The target is a nuclear transport factor 2 family protein from Pseudomonadota.

Target sequence: MYDSKKIIELVERYFDATYRGDVAQLRTVFDARATVVGEVNGQPYFKTIDEYLDGVASRKSPKEIGDNVVMELLALDVQGNIAIAKLHVRMLGFNYYNYFTIIRQRDTWLVITKTLTNVK

Starting minibinder: MTVDASSVRAVLGRDLVSDDPDRPYAVAEPRLDGEPYRVTVEGVAPGDRVSVVLERDGDELAVDVLLNGRVRPVRVRIERL

The predicted pose of the binder on its target:
């Protein structure tokens, strides 16, 4: 299977797990060393993957509240064993842009950094 | 003329939209490692945003289609320009 297809499947799994608030599934998307960094409402944001997933577990998911979401892969670039992806995620009253940095570990592609901001 | 000299193994093509209801298809012209391709995607509606991902492995070429940022099973034709 082509690496681009594996990465698209990784992103689709991120979208589905995020929509459902499925922490166990969401954990399969990220390297254990991953960080989530950037800004929310202009304030600096930094979480380890464990802290990020605790946040997901602590709030109602888009599915639970019947939220009308947008979840789109905007760009993908693959070089050797690394990749970047740009995502647009509108959910829970926020209009997020997520930039993923992705690494290949053996035959598995995992997100090592999620860099985010929200815009109006 | 500006030439994209970036070397990439896989790329997401630009969005294109069909506006002809009698021809439900879109044409994308992505570049992979500087090489131009034409991809025709059938079964799209007016207003759909169509993007394509190309990946080359030796002489083989794979294509995936995104409709409105999500993967969808659609019929495609691809040709190298």
């Amino acid at each position: 299977m082509y690496d681009s297809k594996k990465i698209i499947e990784l992103v689709e799994r991120y979208f589905d797990a995020t929509y459902r608030g499925d922490v166990a599934q969401l954990r399969t998307v990220f390297d254990a060393r991953a960080t989530v960094v950037g800004e929310v409402n202009g304030q600096p944001y930094f979480k380890t993957i464990d802290e990020y997933l605790d946040g997901v577990a602590s709030r109602k998911s888009p599915k639970e509240i019947g939220d009308n979401v947008v979840m789109e892969l905007l760009a993908l670039d693959v070089q050797g064993n690394i990749a970047i992806a740009k995502l647009h995620v509108r959910m829970l009253g926020f209009n997020y842009y997520n930039y993923f940095t992705i690494i290949r570990q053996r035959d598995t592609w995992l997100v090592i950094t999620k860099t985010l901001t929200n815009v109006k | 003329m500006t030439v994209d000299a970036s070397s990439v193994r896989a790329v997401l093509g630009r969005d294109l939209v069909s506006d002809d209801p009698d021809r439900p298809y879109a044409v994308a012209e992505p570049r992979l490692d500087g090489e131009p391709y034409r991809v025709t995607v059938e079964g799209v509606a007016p207003g759909d945003r169509v993007s394509v991902v190309l990946e080359r492995d030796g002489d083989e070429l794979a294509v995936d289609v995104l409709l409105n940022g999500r993967v969808r099973p659609v019929r495609v034709r691809i040709e190298r320009l």

Every structure and binding outcome here is a computed prediction, and none has been measured.

## V11L/D64E

What happens when V11L/D64E lengthens two side chains of the starting binder? Computed binding goes down, so the start remains the reference, the best design so far. Binder Asp64 forms a salt bridge with target Lys5 and rests against Ile8, while binder Val11 has no stable contact. The new design cannot be placed reliably, and neither replacement can be blamed alone.

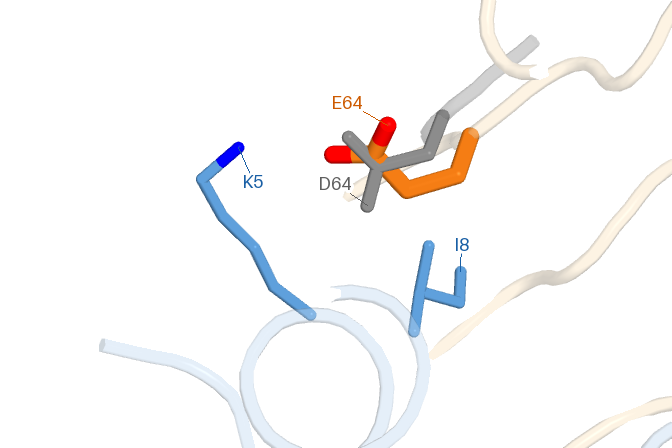
D64E beside target Lys5 and Ile8, with the old side chain gray, the new one orange and target residues blue. Here and below, any dashes link polar atoms that lie close in one sampled model; the discussion ignores those that don't recur across predictions.

## A62F/V71L

How about adding hydrophobic bulk with A62F/V71L? This is expected to help, and the design becomes the reference. Binder Phe62 meets target Tyr2, as alanine did. Binder Leu71 keeps valine's contacts with target Glu12 and also reaches Lys5 and Ile8. Target Tyr2 now engages binder Asp64 in place of Asp57 and Glu60. Fuller coverage of the target helix may explain the gain, though neither replacement is tested alone.

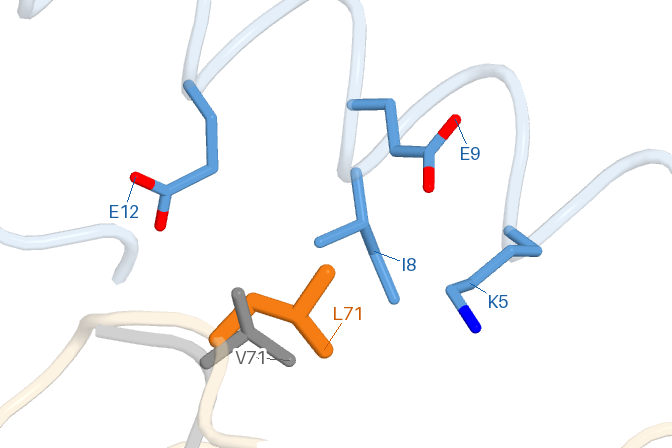
V71L with target Lys5, Ile8, Glu9 and Glu12.

## N68K

What does a positive charge in a binder loop, N68K, do? It is predicted to be very harmful. Binder Asn68 only grazes target Met71 and Glu72, and the lysine design has no dependable placement. Such faint contacts do not explain so large a loss.

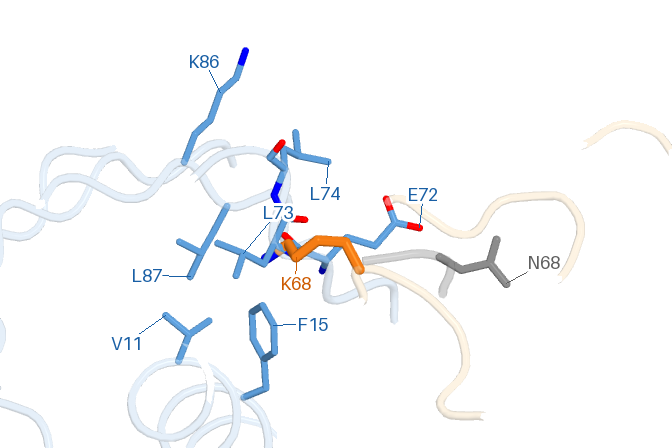
N68K laid onto the earlier pose, with target Val11, Phe15, Glu72, Leu73, Leu74, Lys86 and Leu87.

## F62Y/L66V

How does F62Y/L66V, within one binder strand, compare? It is far inferior by the score. Binder Tyr62 still meets target Tyr2, and binder Val66 still meets target Leu73. However, binder Asp64 loses its salt bridge to target Lys5, and binder Leu71 stops nestling against target Glu12, suggesting a disturbed fit along the helix.

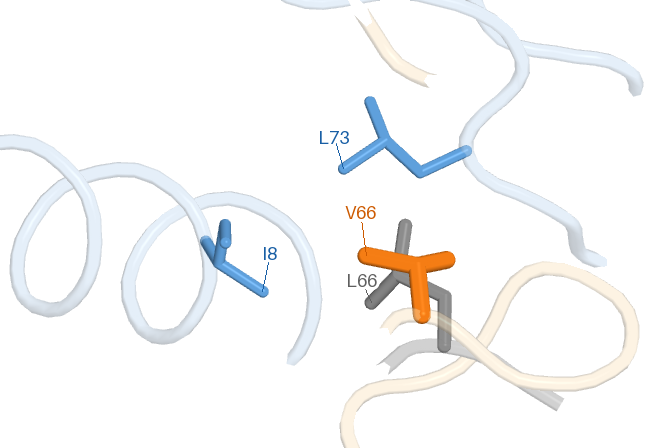
L66V beside target Ile8 and Leu73.

## R49Y/N68K

What if R49Y/N68K removes one positive charge and adds another? Computed binding drops sharply, with no trustworthy arrangement of the complex. Tyrosine cannot reproduce the salt bridge from binder Arg49 to target Glu72, but N68K is already very harmful alone, so the cost of R49Y is unknown.

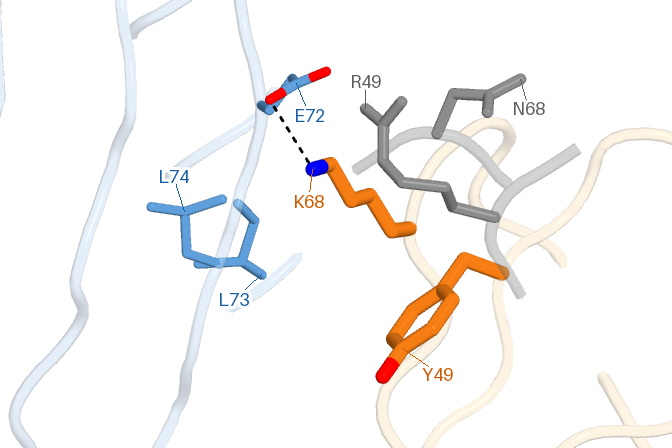
N68K and R49Y with target Glu72, Leu73 and Leu74.

## D64Y/G69F

Where do the aromatic rings of D64Y/G69F take us? The design is expected to be a much weaker binder, and its position is uncertain. In the reference, binder Asp64 hydrogen-bonds to target Tyr2 and pairs with Lys5, while binder Gly69 bonds backbone to backbone with target Leu73. Lost charge pairing or a crowded loop could each be responsible.

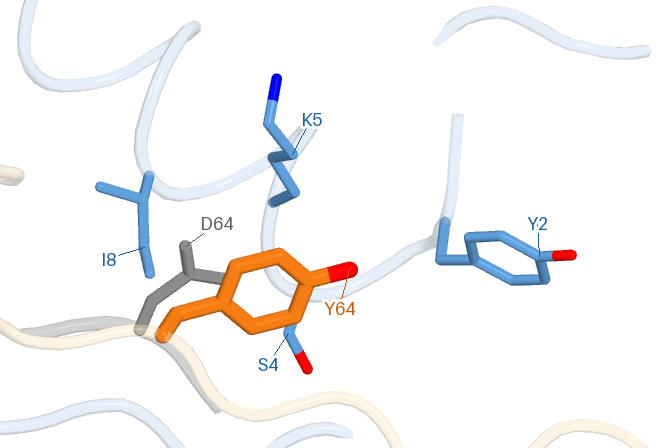
D64Y among target Tyr2, Ser4, Lys5 and Ile8.

## L12F/L66Y

And rings in place of leucines, L12F/L66Y? They are expected to hurt badly. Binder Leu12 only brushes target Leu74, whereas binder Leu66 sits against target Leu73. Either ring might be too bulky, but no reliable complex emerges to show which.

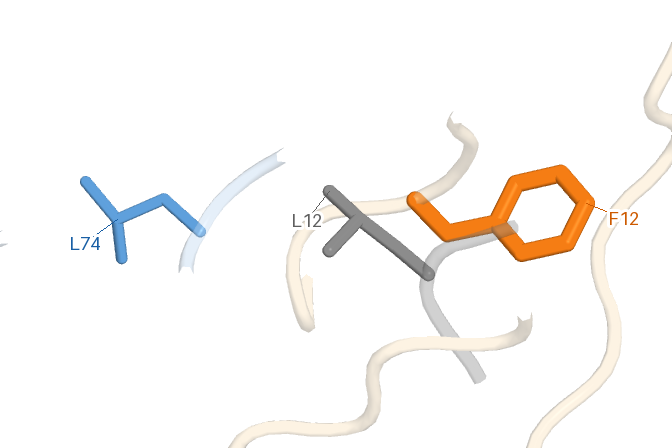
L12F beside target Leu74.

## L66F

What does L66F do by itself? Computed binding falls steeply, and the binder finds no convincing seat. Phenylalanine is hydrophobic like leucine, so the contact with target Leu73 probably depends on shape as well.

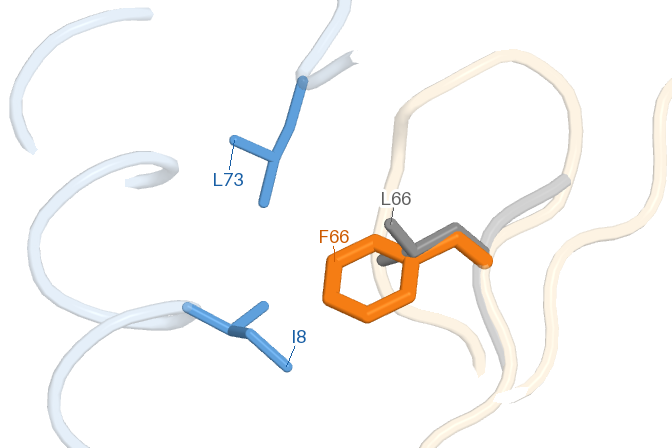
L66F laid onto the earlier pose, with target Ile8 and Leu73.

## V8L/G13A/D19T/V74A

What comes of four loop replacements, V8L/G13A/D19T/V74A? Together they are predicted to be helpful, and all enter the reference. Binder Val8 only skimmed target Asp77 and Val78; leucine settles against Val78, and binder Leu12 regains its contact with target Leu74. The other three positions have no lasting target contact before or after. Leucine's longer reach is a plausible cause, but it is not isolated.

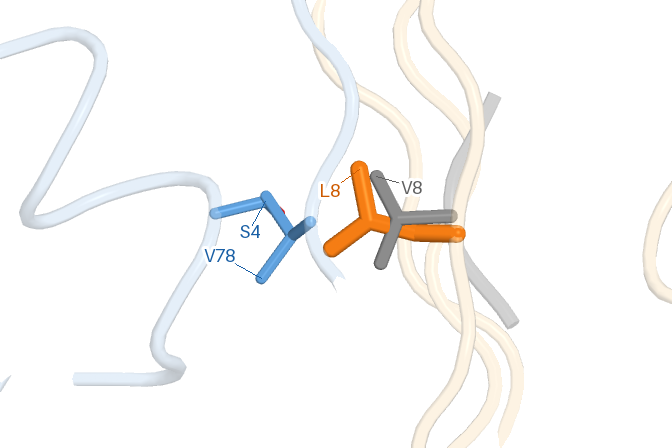
V8L with target Ser4 and Val78.

## G69L

How does the binder respond to G69L? It becomes far inferior by the score and cannot be placed with confidence. Binder Gly69 makes a backbone hydrogen bond to target Leu73. That close approach may need glycine's small size or flexibility, which would also fit the earlier design containing G69F.

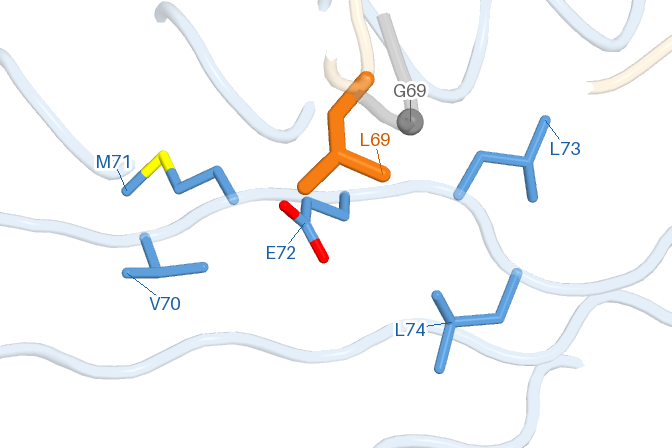
G69L laid onto the earlier pose, with target Val70, Met71, Glu72, Leu73 and Leu74.

## R14A/A28L

What should we expect from R14A/A28L? Computed binding goes up, making this the reference. Binder Arg14 had only a glancing contact with target Leu74, and neither new side chain steadily touches the target. The contacts at these positions leave the gain unexplained.

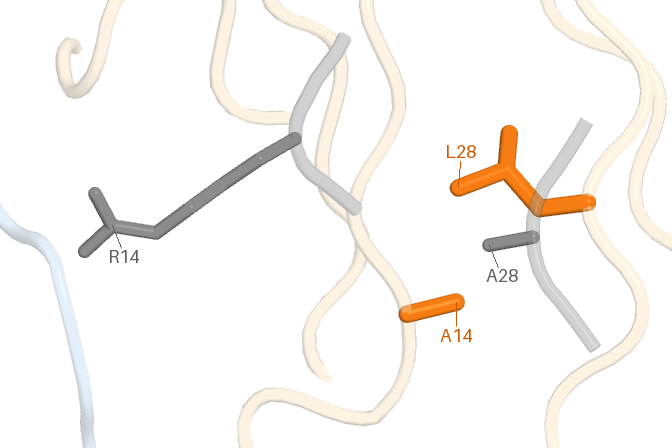
R14A/A28L with the old binder laid onto the new pose and no target residue close enough to draw.

## L8Y/L12Y/D64E/L71K

What follows when L8Y/L12Y/D64E/L71K alters four interface positions? The combination is expected to hurt greatly. In the current reference, binder Leu8 lies against target Asp77 and Gln79, and binder Leu12 against target Ala75 and Leu76, with a backbone bond to the latter. Binder Tyr8 merely grazes target Val78, while binder Tyr12 engages target Leu74 and Ala75, giving up Leu76.

Binder Glu64 keeps target Ile8 but loses Tyr2 and Lys5, and binder Lys71 also loses target Lys5. Both designs containing D64E fare worse, hinting that length matters as well as charge, though neither isolates it.

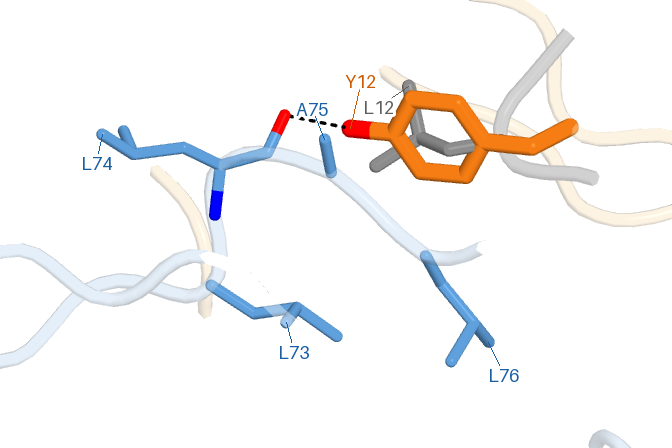
L12Y with target Leu73, Leu74, Ala75 and Leu76.

## L66V

How does L66V fare alone? It is predicted to be very harmful. Binder Leu66 rests against target Leu73, which the shorter valine scarcely reaches, and binder Leu8 also loses target Gln79. Reach seems to matter here, and this replacement could account for the earlier F62Y/L66V result.

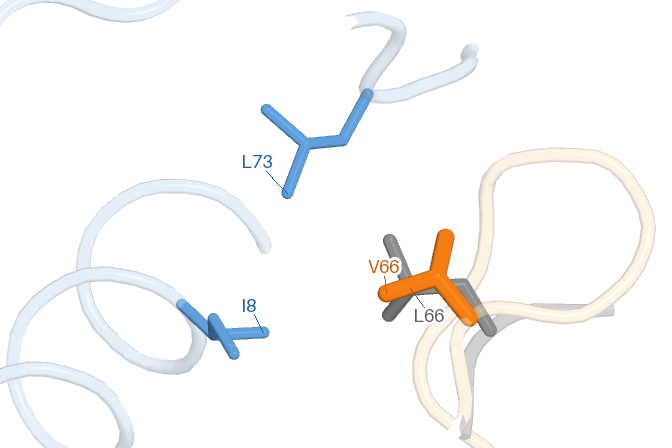
L66V with target Ile8 and Leu73.

## E55A

What happens when E55A trims away an acidic side chain? The design is expected to be a stronger binder and becomes the reference. Binder Glu55 touched target Tyr2 and hydrogen-bonded to Asp3 and Ser4, but held its negative charge near that of Asp3. Alanine just brushes Ser4. Relief of repulsion may outweigh the lost bonds. Elsewhere, binder Ser6 and Leu8 gain contacts with target Gly80, and Leu8 trades target Asp77 and Gln79 for Val78.

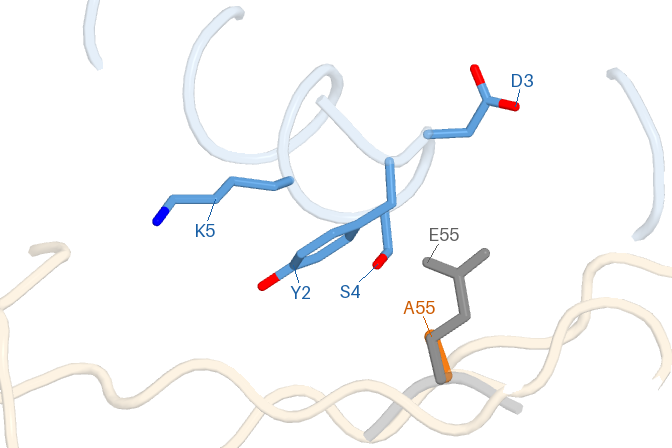
E55A beside target Tyr2, Asp3, Ser4 and Lys5.

## L66W

What about tryptophan, in L66W? Computed binding goes far down, with no reliable placement. Rings are probably too bulky for the space binder Leu66 occupies against target Leu73, just as valine seems too short.

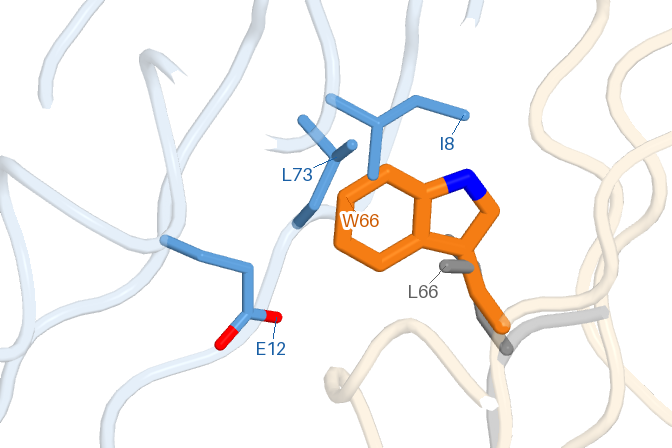
L66W laid onto the earlier pose, with target Ile8, Glu12 and Leu73.

## L12D/V63A

Which way does L12D/V63A move the prediction? The design is inferior by the score, so the reference stands. Binder Leu12 lay along target Leu73 through Leu76, whereas aspartate holds no stable contact. Binder Ala63 loses valine's faint touch on target Tyr2. The binder shifts, its Leu8 moving to target Ala75 and Leu76. A charge likely suits this hydrophobic stretch poorly, although V63A may contribute.

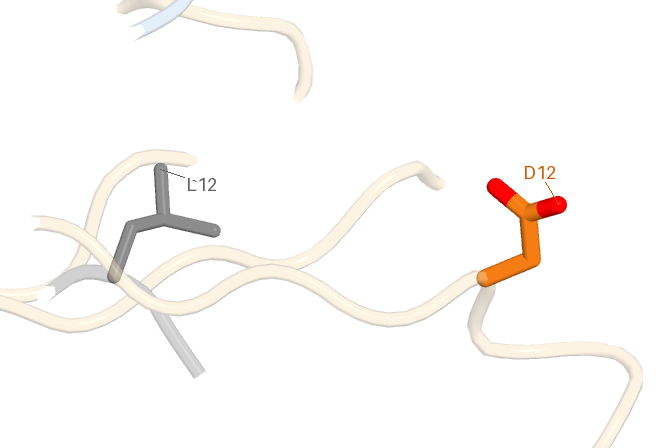
L12D with the old binder laid onto the new pose and no target residue close enough to draw.

## What the target wants

The best design carries V8L/G13A/R14A/D19T/A28L/E55A/A62F/V71L/V74A and is expected to be a much stronger binder than the start, with a confidently predicted interface.

Its sequence: MTVDASSLRAVLAADLVSTDPDRPYAVLEPRLDGEPYRVTVEGVAPGDRVSVVLARDGDELFVDVLLNGRLRPARVRIERL

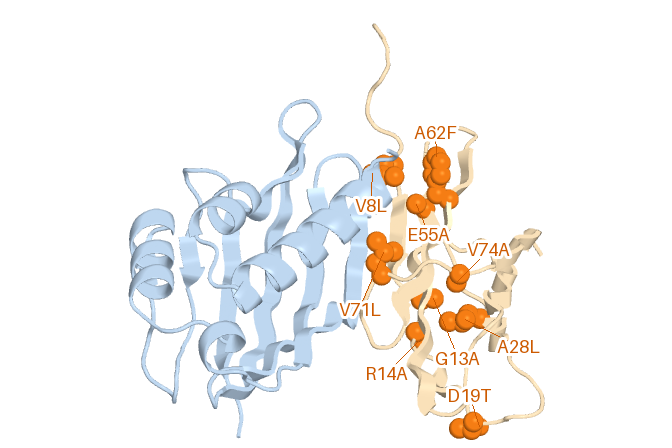
The whole final complex, with the target pale blue, the binder pale orange and side chains that differ from the start as orange spheres.

Along the target's strand, the predictions favor aliphatic side chains beside backbone hydrogen bonds. Binder Leu8 meets target Val78 and Trp109, binder Ala10 pairs with the Val78 backbone, and binder Leu12 covers target Leu73 through Leu76. The clearest preferences lie around target Leu73: leucine at binder position 66 and glycine at 69.

On the helix side, the favored designs set binder Phe62 against target Tyr2, the short acidic Asp64 against target Lys5, and Leu71 against target Ile8 and Glu12, though this evidence comes from combined replacements. Small, neutral alanine is preferred to glutamate at binder position 55, near target Asp3. Binder Arg9, Arg49 and Arg70 form salt bridges with target Asp77, Glu72 and Glu12 respectively, but their individual worth is untested.

In the binder, the predictions argue against rings or valine at 66, lysine at 68, bulk at 69 and, less certainly, aspartate or rings at 12 and longer side chains at 64.